# Fitting an antibody to a mixed surface on FlbD

This site on FlbD, a flagellar protein from Actinomycetes, poses a problem of mixed chemistry. Hydrophobic side chains lie among acidic groups, a lysine and exposed backbone. A binder has to cover the nonpolar surface while giving partners to the polar groups that it shields from water.

Target sequence: MILVTRLNGPAFALNPDLVERADCTPDTVITLVDGTKYVIAESVPEFIELVRTYRASLISAAQRMEPTPEPVFDDDPDSDSADVTNVVPLHRKER

Starting antibody Fv: VH: EVQLVESGGGLVQPGGSLKLSCAASGFTFSDYNMNWVRQAPGKGLEWVARILSEDDDSDTYYADSVKDRFTISRDDSKNTAYLQMNNLKTEDTAVYYCARGDHESQNYAAYWGQGTLVTVSS VL: QTVVTQEPSLTVSPGGTVTLTCGSSTGAITENNSVNWVQQKPGQAPRGLIGSTTIRVSGTPARFSGSLLGGKAALTLSGVQPEDEAEYYCLLRDPGDLVFGGGTKLTVL

Nothing here is measured: structures and outcomes alike are computed predictions. Antibody residues carry H: for the heavy chain or L: for the light chain, and residues without a prefix belong to the target. Numbering runs sequentially along each chain, not by an antibody scheme.

In the starting model, the target loop from T25 to D27 meets the heavy chain. H:R50 forms a salt bridge with D27, H:Y108 hydrogen-bonds to the same residue, and CDR-H3 lies against C24, T25 and P26. H:L52 and H:D56 touch the strand residues V39 and V29, respectively, while the light chain reaches L7, N8, A41 and E46. Each variant is made from, and compared with, the best design so far, called the template.

## The CDR3 loops

In terms of binding the target, L:P95R in CDR-L3 is predicted to make the binder superior to the template. Proline and arginine both only graze the loop residues L7 and N8, so their direct contacts do not explain the gain. Elsewhere, H:D55 comes to rest against K37. Removing the proline ring may let the loop settle differently. The mutation is carried forward.

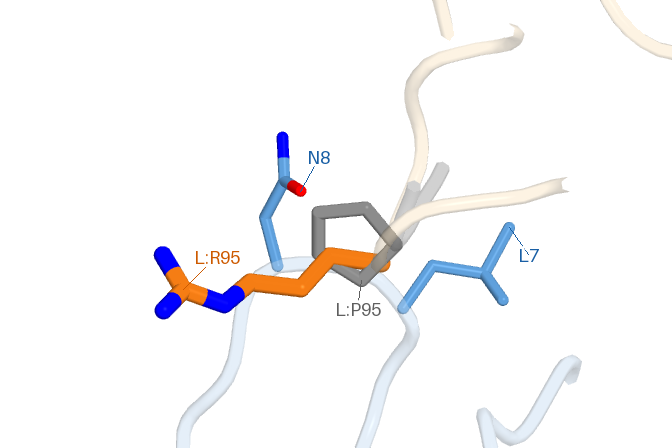
L:P95R beside L7 and N8, with the old side chain in gray, the new one in orange and target residues in blue. The close-ups each come from a single predicted structure, whose polar contacts are dashed; the text counts only contacts that most of the models share.

H:G101D in CDR-H3, compared with the template, produces far looser predicted binding. The glycine has no consistent contact with the target, yet with aspartate there the antibody can no longer be placed reliably. The loop may need glycine's small size or flexibility, or may not tolerate a charge here. The glycine stays.

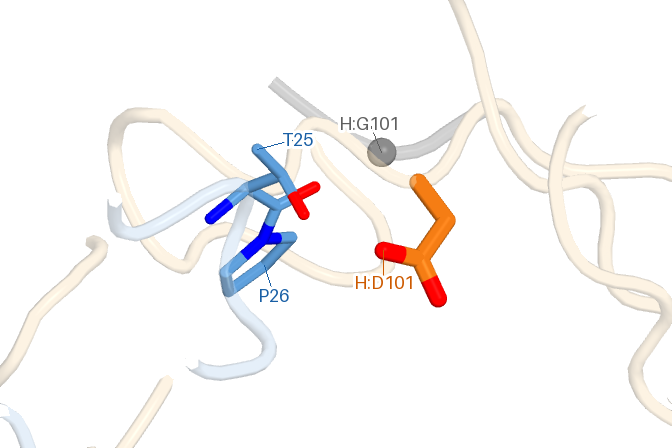
H:G101D near T25 and P26, with the variant laid onto the earlier design's pose.

Modelled binding after H:N107A and L:G96A together is stronger. In CDR-H3, H:A107 only brushes P26, as the asparagine does. In CDR-L3, the glycine's backbone hydrogen bond to N8 gives way to contact between the alanine and L7, a natural pairing of nonpolar side chains.

Further off, H:D55 and H:D56 form salt bridges with K37, H:Y61 takes over from H:D56 against V39, and H:H103 leaves T25. Neither mutation can be credited alone, and both enter the template.

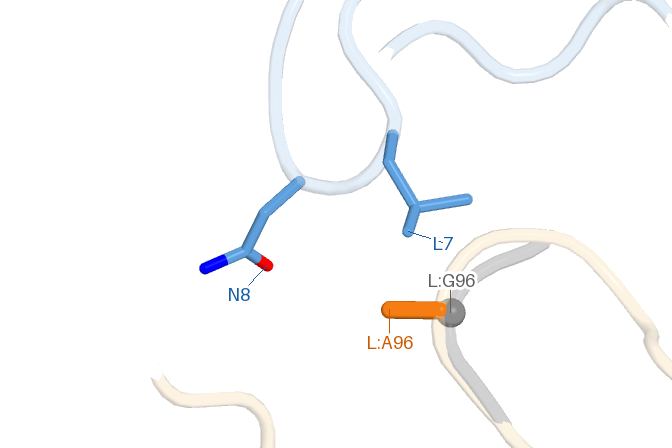
L:G96A with target residues L7 and N8.

Carrying L:R93W and L:A96Q, the binder is expected to interact with the target far more weakly than the template does. Both original CDR-L3 residues lie against L7, and L:R93 also touches A41 and hydrogen-bonds to its backbone. The variant yields no dependable structure of the complex. Loss of the arginine, crowding near L7 or both could be responsible, and the pair is dropped.

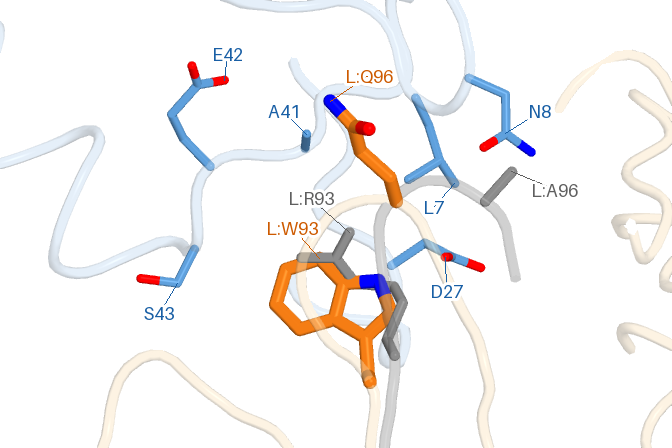
L:R93W and L:A96Q with target residues including L7, N8, D27 and A41.

## The heavy-chain side of the interface

Following H:R50K and H:D57R, both in CDR-H2, the binder is predicted to hold the target much less tightly. Lysine preserves the salt bridge with D27, and H:R57 hydrogen-bonds to the backbone of K37, a residue that the aspartate hardly reaches. However, H:Y108 loses its hydrogen bond and packing with D27, and H:Y61 leaves V39. Arginine's broad, flat tip may organize this region better than lysine's amine, though the second mutation could also be at fault. Neither is kept.

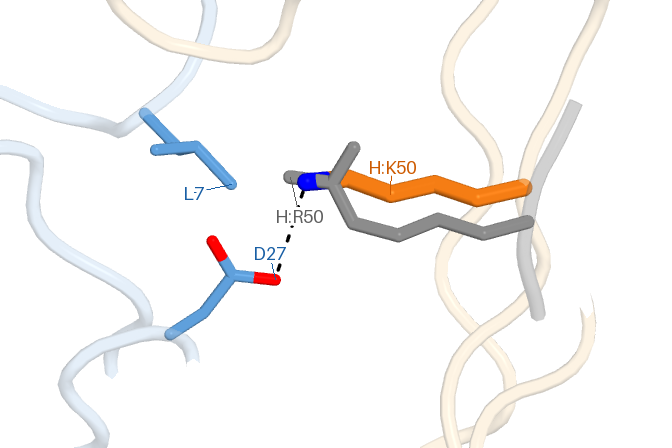
H:R50K with target residues L7 and D27.

For binding the target, H:A107S leaves the binder about on par with the template in the prediction. Both side chains merely skim P26, so the added hydroxyl in CDR-H3 seems to have little to gain or disturb. The template retains alanine.

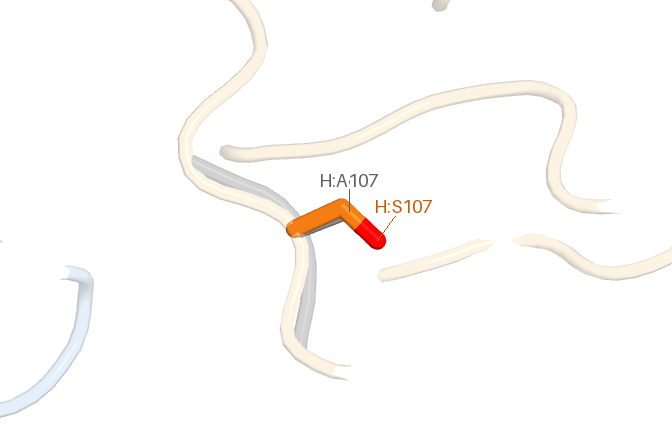
H:A107S, with no target residue close enough to be drawn.

Set against the template, H:R50T gives far looser computed binding. The arginine pairs with D27, whereas the threonine variant finds no convincing position on the target. A short, neutral side chain probably cannot reach the carboxylate or offset its charge. Here the loss traces to H:50 alone, and arginine stays.

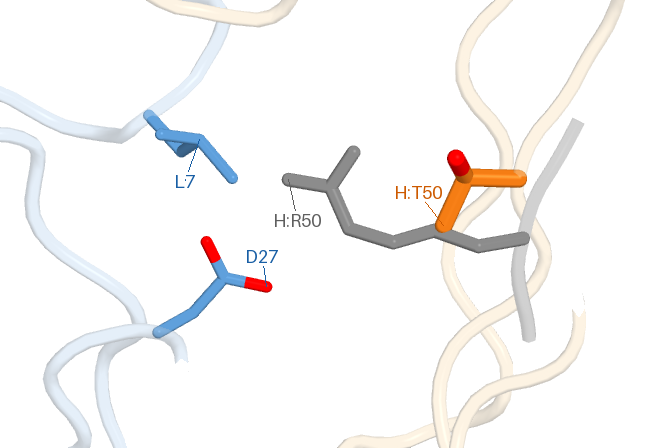
H:R50T with target residues L7 and D27.

Predicted binding after H:D56F and L:A96G is much weaker. In CDR-H2, the aspartate touches V29 and pairs with K37, while phenylalanine spreads over V29, K37 and V39. The restored glycine trades packing against L7 for backbone hydrogen bonds with L7 and N8.

H:Q106 gains contact with P26 and L:R93 pairs with D27, but H:N33 loses its hydrogen bond to the T25 backbone, H:D55 its salt bridge to K37, and H:Y61 its contact with V39. This variant cannot separate the two mutations, and both are set aside.

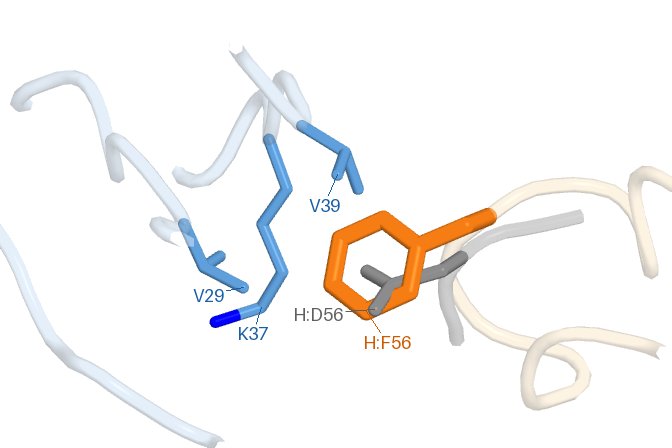
H:D56F with V29, K37 and V39, the old binder laid onto the new pose.

With H:R50A, the binder is expected to grip the target far less tightly. A methyl group cannot replace the salt bridge to D27, and the model settles on no clear binding mode. As with threonine, the likely cost is the loss of a long, positive partner for the acid. The template is unchanged.

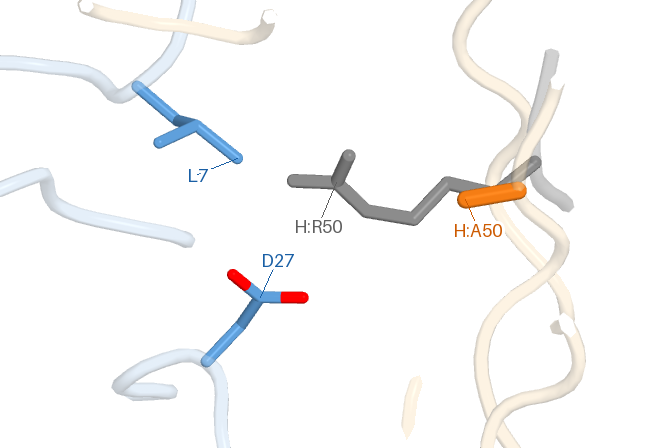
H:R50A with target residues L7 and D27.

Carrying H:D56F alone, the binder forms a modelled interaction that is far weaker than the template's. The ring again covers V29, K37 and V39, and the salt bridges from H:D55 and H:D56 to K37 disappear. H:Y61 comes away from V39 and H:Y108 stops packing against D27, although L:A96 gains a backbone hydrogen bond with L7. Phenylalanine is thus enough to cause a large loss, perhaps because its rigid bulk displaces its neighbours. It is not kept.

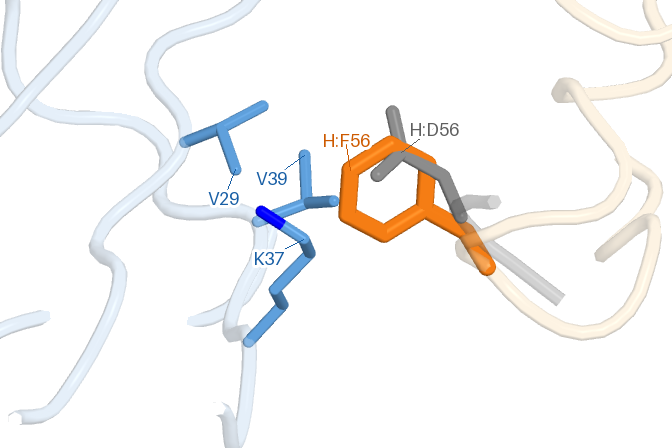
H:D56F as a single mutation beside V29, K37 and V39, the old binder laid onto the new pose.

In terms of predicted binding, H:D56L makes the binder superior to the template. Leucine gives up the aspartate's salt bridge and lies across V29, K37 and V39, where the valines and the lysine's hydrocarbon stem offer a nonpolar surface. H:H103 returns to T25 and L:R93 pairs with D27. H:D55 now touches K37 without a salt bridge, and H:Y61 leaves N8 and V39.

Leucine and phenylalanine reach the same residues with opposite outcomes, which suggests that size and shape matter as well as hydrophobicity. H:D56L joins the template.

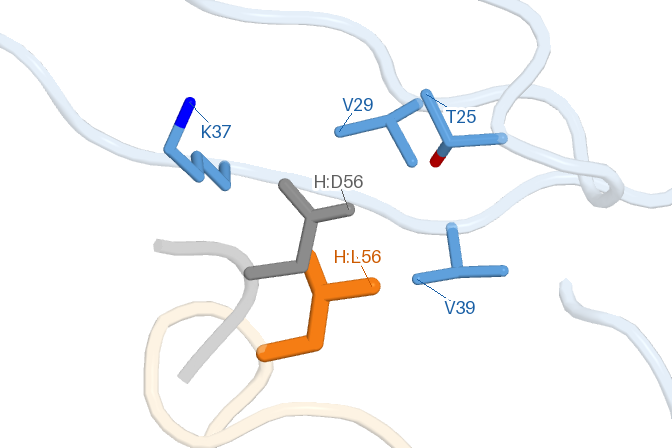
H:D56L with target residues T25, V29, K37 and V39.

## The light-chain loops and the surroundings of D27

Relative to the template, L:R93E produces far looser predicted binding. The arginine lies against L7 and A41, hydrogen-bonds to the A41 backbone and pairs with D27. With glutamate, the complex cannot be modelled with any certainty. An acid here would probably lose the hydrogen bond and repel D27. Arginine is retained.

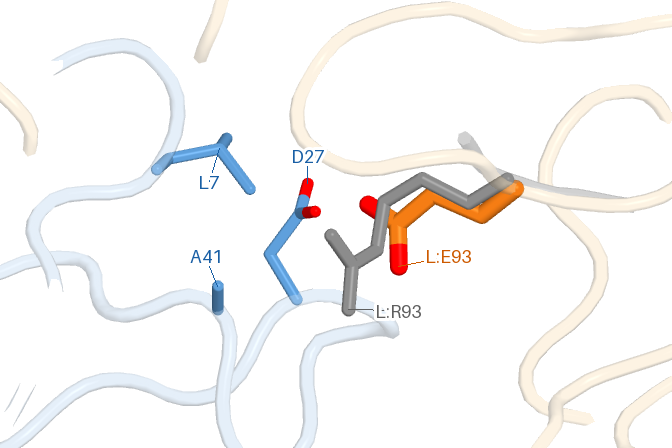
L:R93E with target residues L7, D27 and A41.

Computed binding after L:I55K in CDR-L2 is about the same. Neither residue makes a lasting contact with the target, which probably explains why the new charge is tolerated. H:H103 slips off T25 at no evident cost. The template keeps isoleucine.

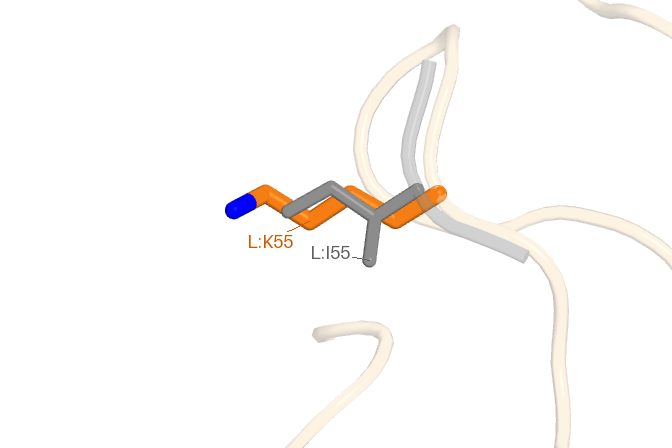
L:I55K, with no target residue near enough to be drawn.

Following H:R50T and L:R95P, the binder is predicted to bind far less tightly. Threonine falls out of contact with the target, and both the H:50 salt bridge and the H:Y108 hydrogen bond to D27 are lost. In the current template, L:R95 rests on N8 and hydrogen-bonds to its backbone, whereas proline only grazes L7. L:A96 also loses its hydrogen bond to N8, which H:Y61 now touches. Earlier variants give reason to suspect both mutations, and neither is carried forward.

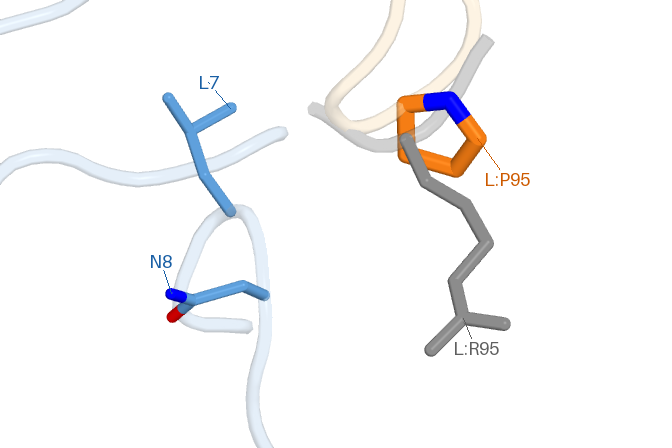
L:R95P with target residues L7 and N8.

Carrying H:R50E and L:N32Q, the binder forms a weaker predicted interaction than the template. Glutamate puts a negative charge beside D27 in place of the salt bridge. In CDR-L1, glutamine keeps the asparagine's hydrogen bond to S43 and its contact with S43 and E46. L:R93 loses its contact with L7 and its bond to the A41 backbone, and H:H103 leaves T25. Meanwhile H:Y61 meets N8, L:S34 meets P26, and L:R95 bonds to the R6 backbone.

Repulsion is the likelier cause, though it is not isolated, and the contacts do not clearly explain why the loss is smaller than with neutral residues at H:50. The template stands.

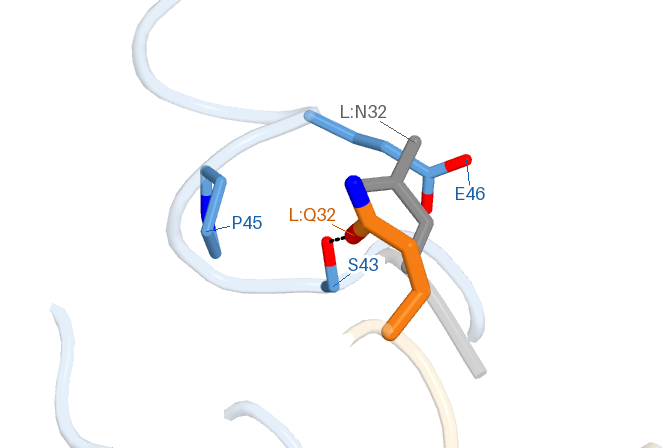
L:N32Q with target residues S43, P45 and E46.

## The interface as a whole

The best design carries H:D56L, H:N107A, L:P95R and L:G96A. It is predicted to bind far better than the start, and its interface is modelled with confidence.

Final sequence: VH: EVQLVESGGGLVQPGGSLKLSCAASGFTFSDYNMNWVRQAPGKGLEWVARILSEDLDSDTYYADSVKDRFTISRDDSKNTAYLQMNNLKTEDTAVYYCARGDHESQAYAAYWGQGTLVTVSS VL: QTVVTQEPSLTVSPGGTVTLTCGSSTGAITENNSVNWVQQKPGQAPRGLIGSTTIRVSGTPARFSGSLLGGKAALTLSGVQPEDEAEYYCLLRDRADLVFGGGTKLTVL

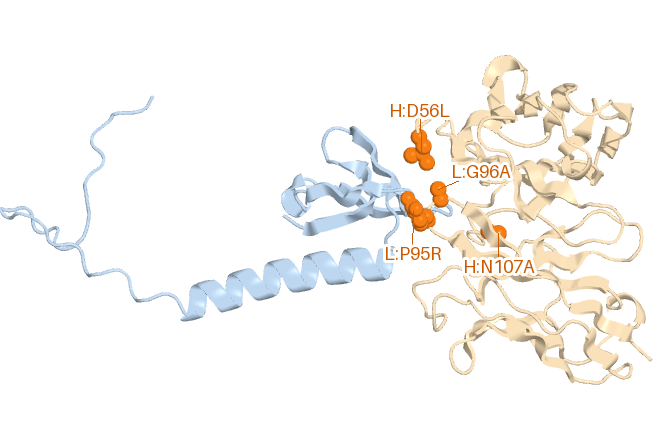
The final complex, with the target in pale blue, the binder in pale orange and the side chains that differ from the start as orange spheres.

The predictions favor a binder that meets D27 with arginines at H:50 and L:93 and a hydrogen bond from H:Y108. Over V29, K37 and V39, they favor a medium-sized aliphatic side chain, leucine, at H:56. Along L7 and N8, they prefer arginine to proline at L:95, with a small alanine at L:96, although that alanine's benefit appears only together with H:N107A. CDR-H3 against C24 to P26 and L:N32 against S43 and E46 round out the footprint, while serine at H:107 and lysine at L:55 make little difference.

The same predictions argue against short or acidic residues at H:50, an acid at L:93, phenylalanine at H:56 and aspartate in place of H:G101. What they reward on FlbD is positive charge around its loop aspartate, flanked by nonpolar side chains sized to fit.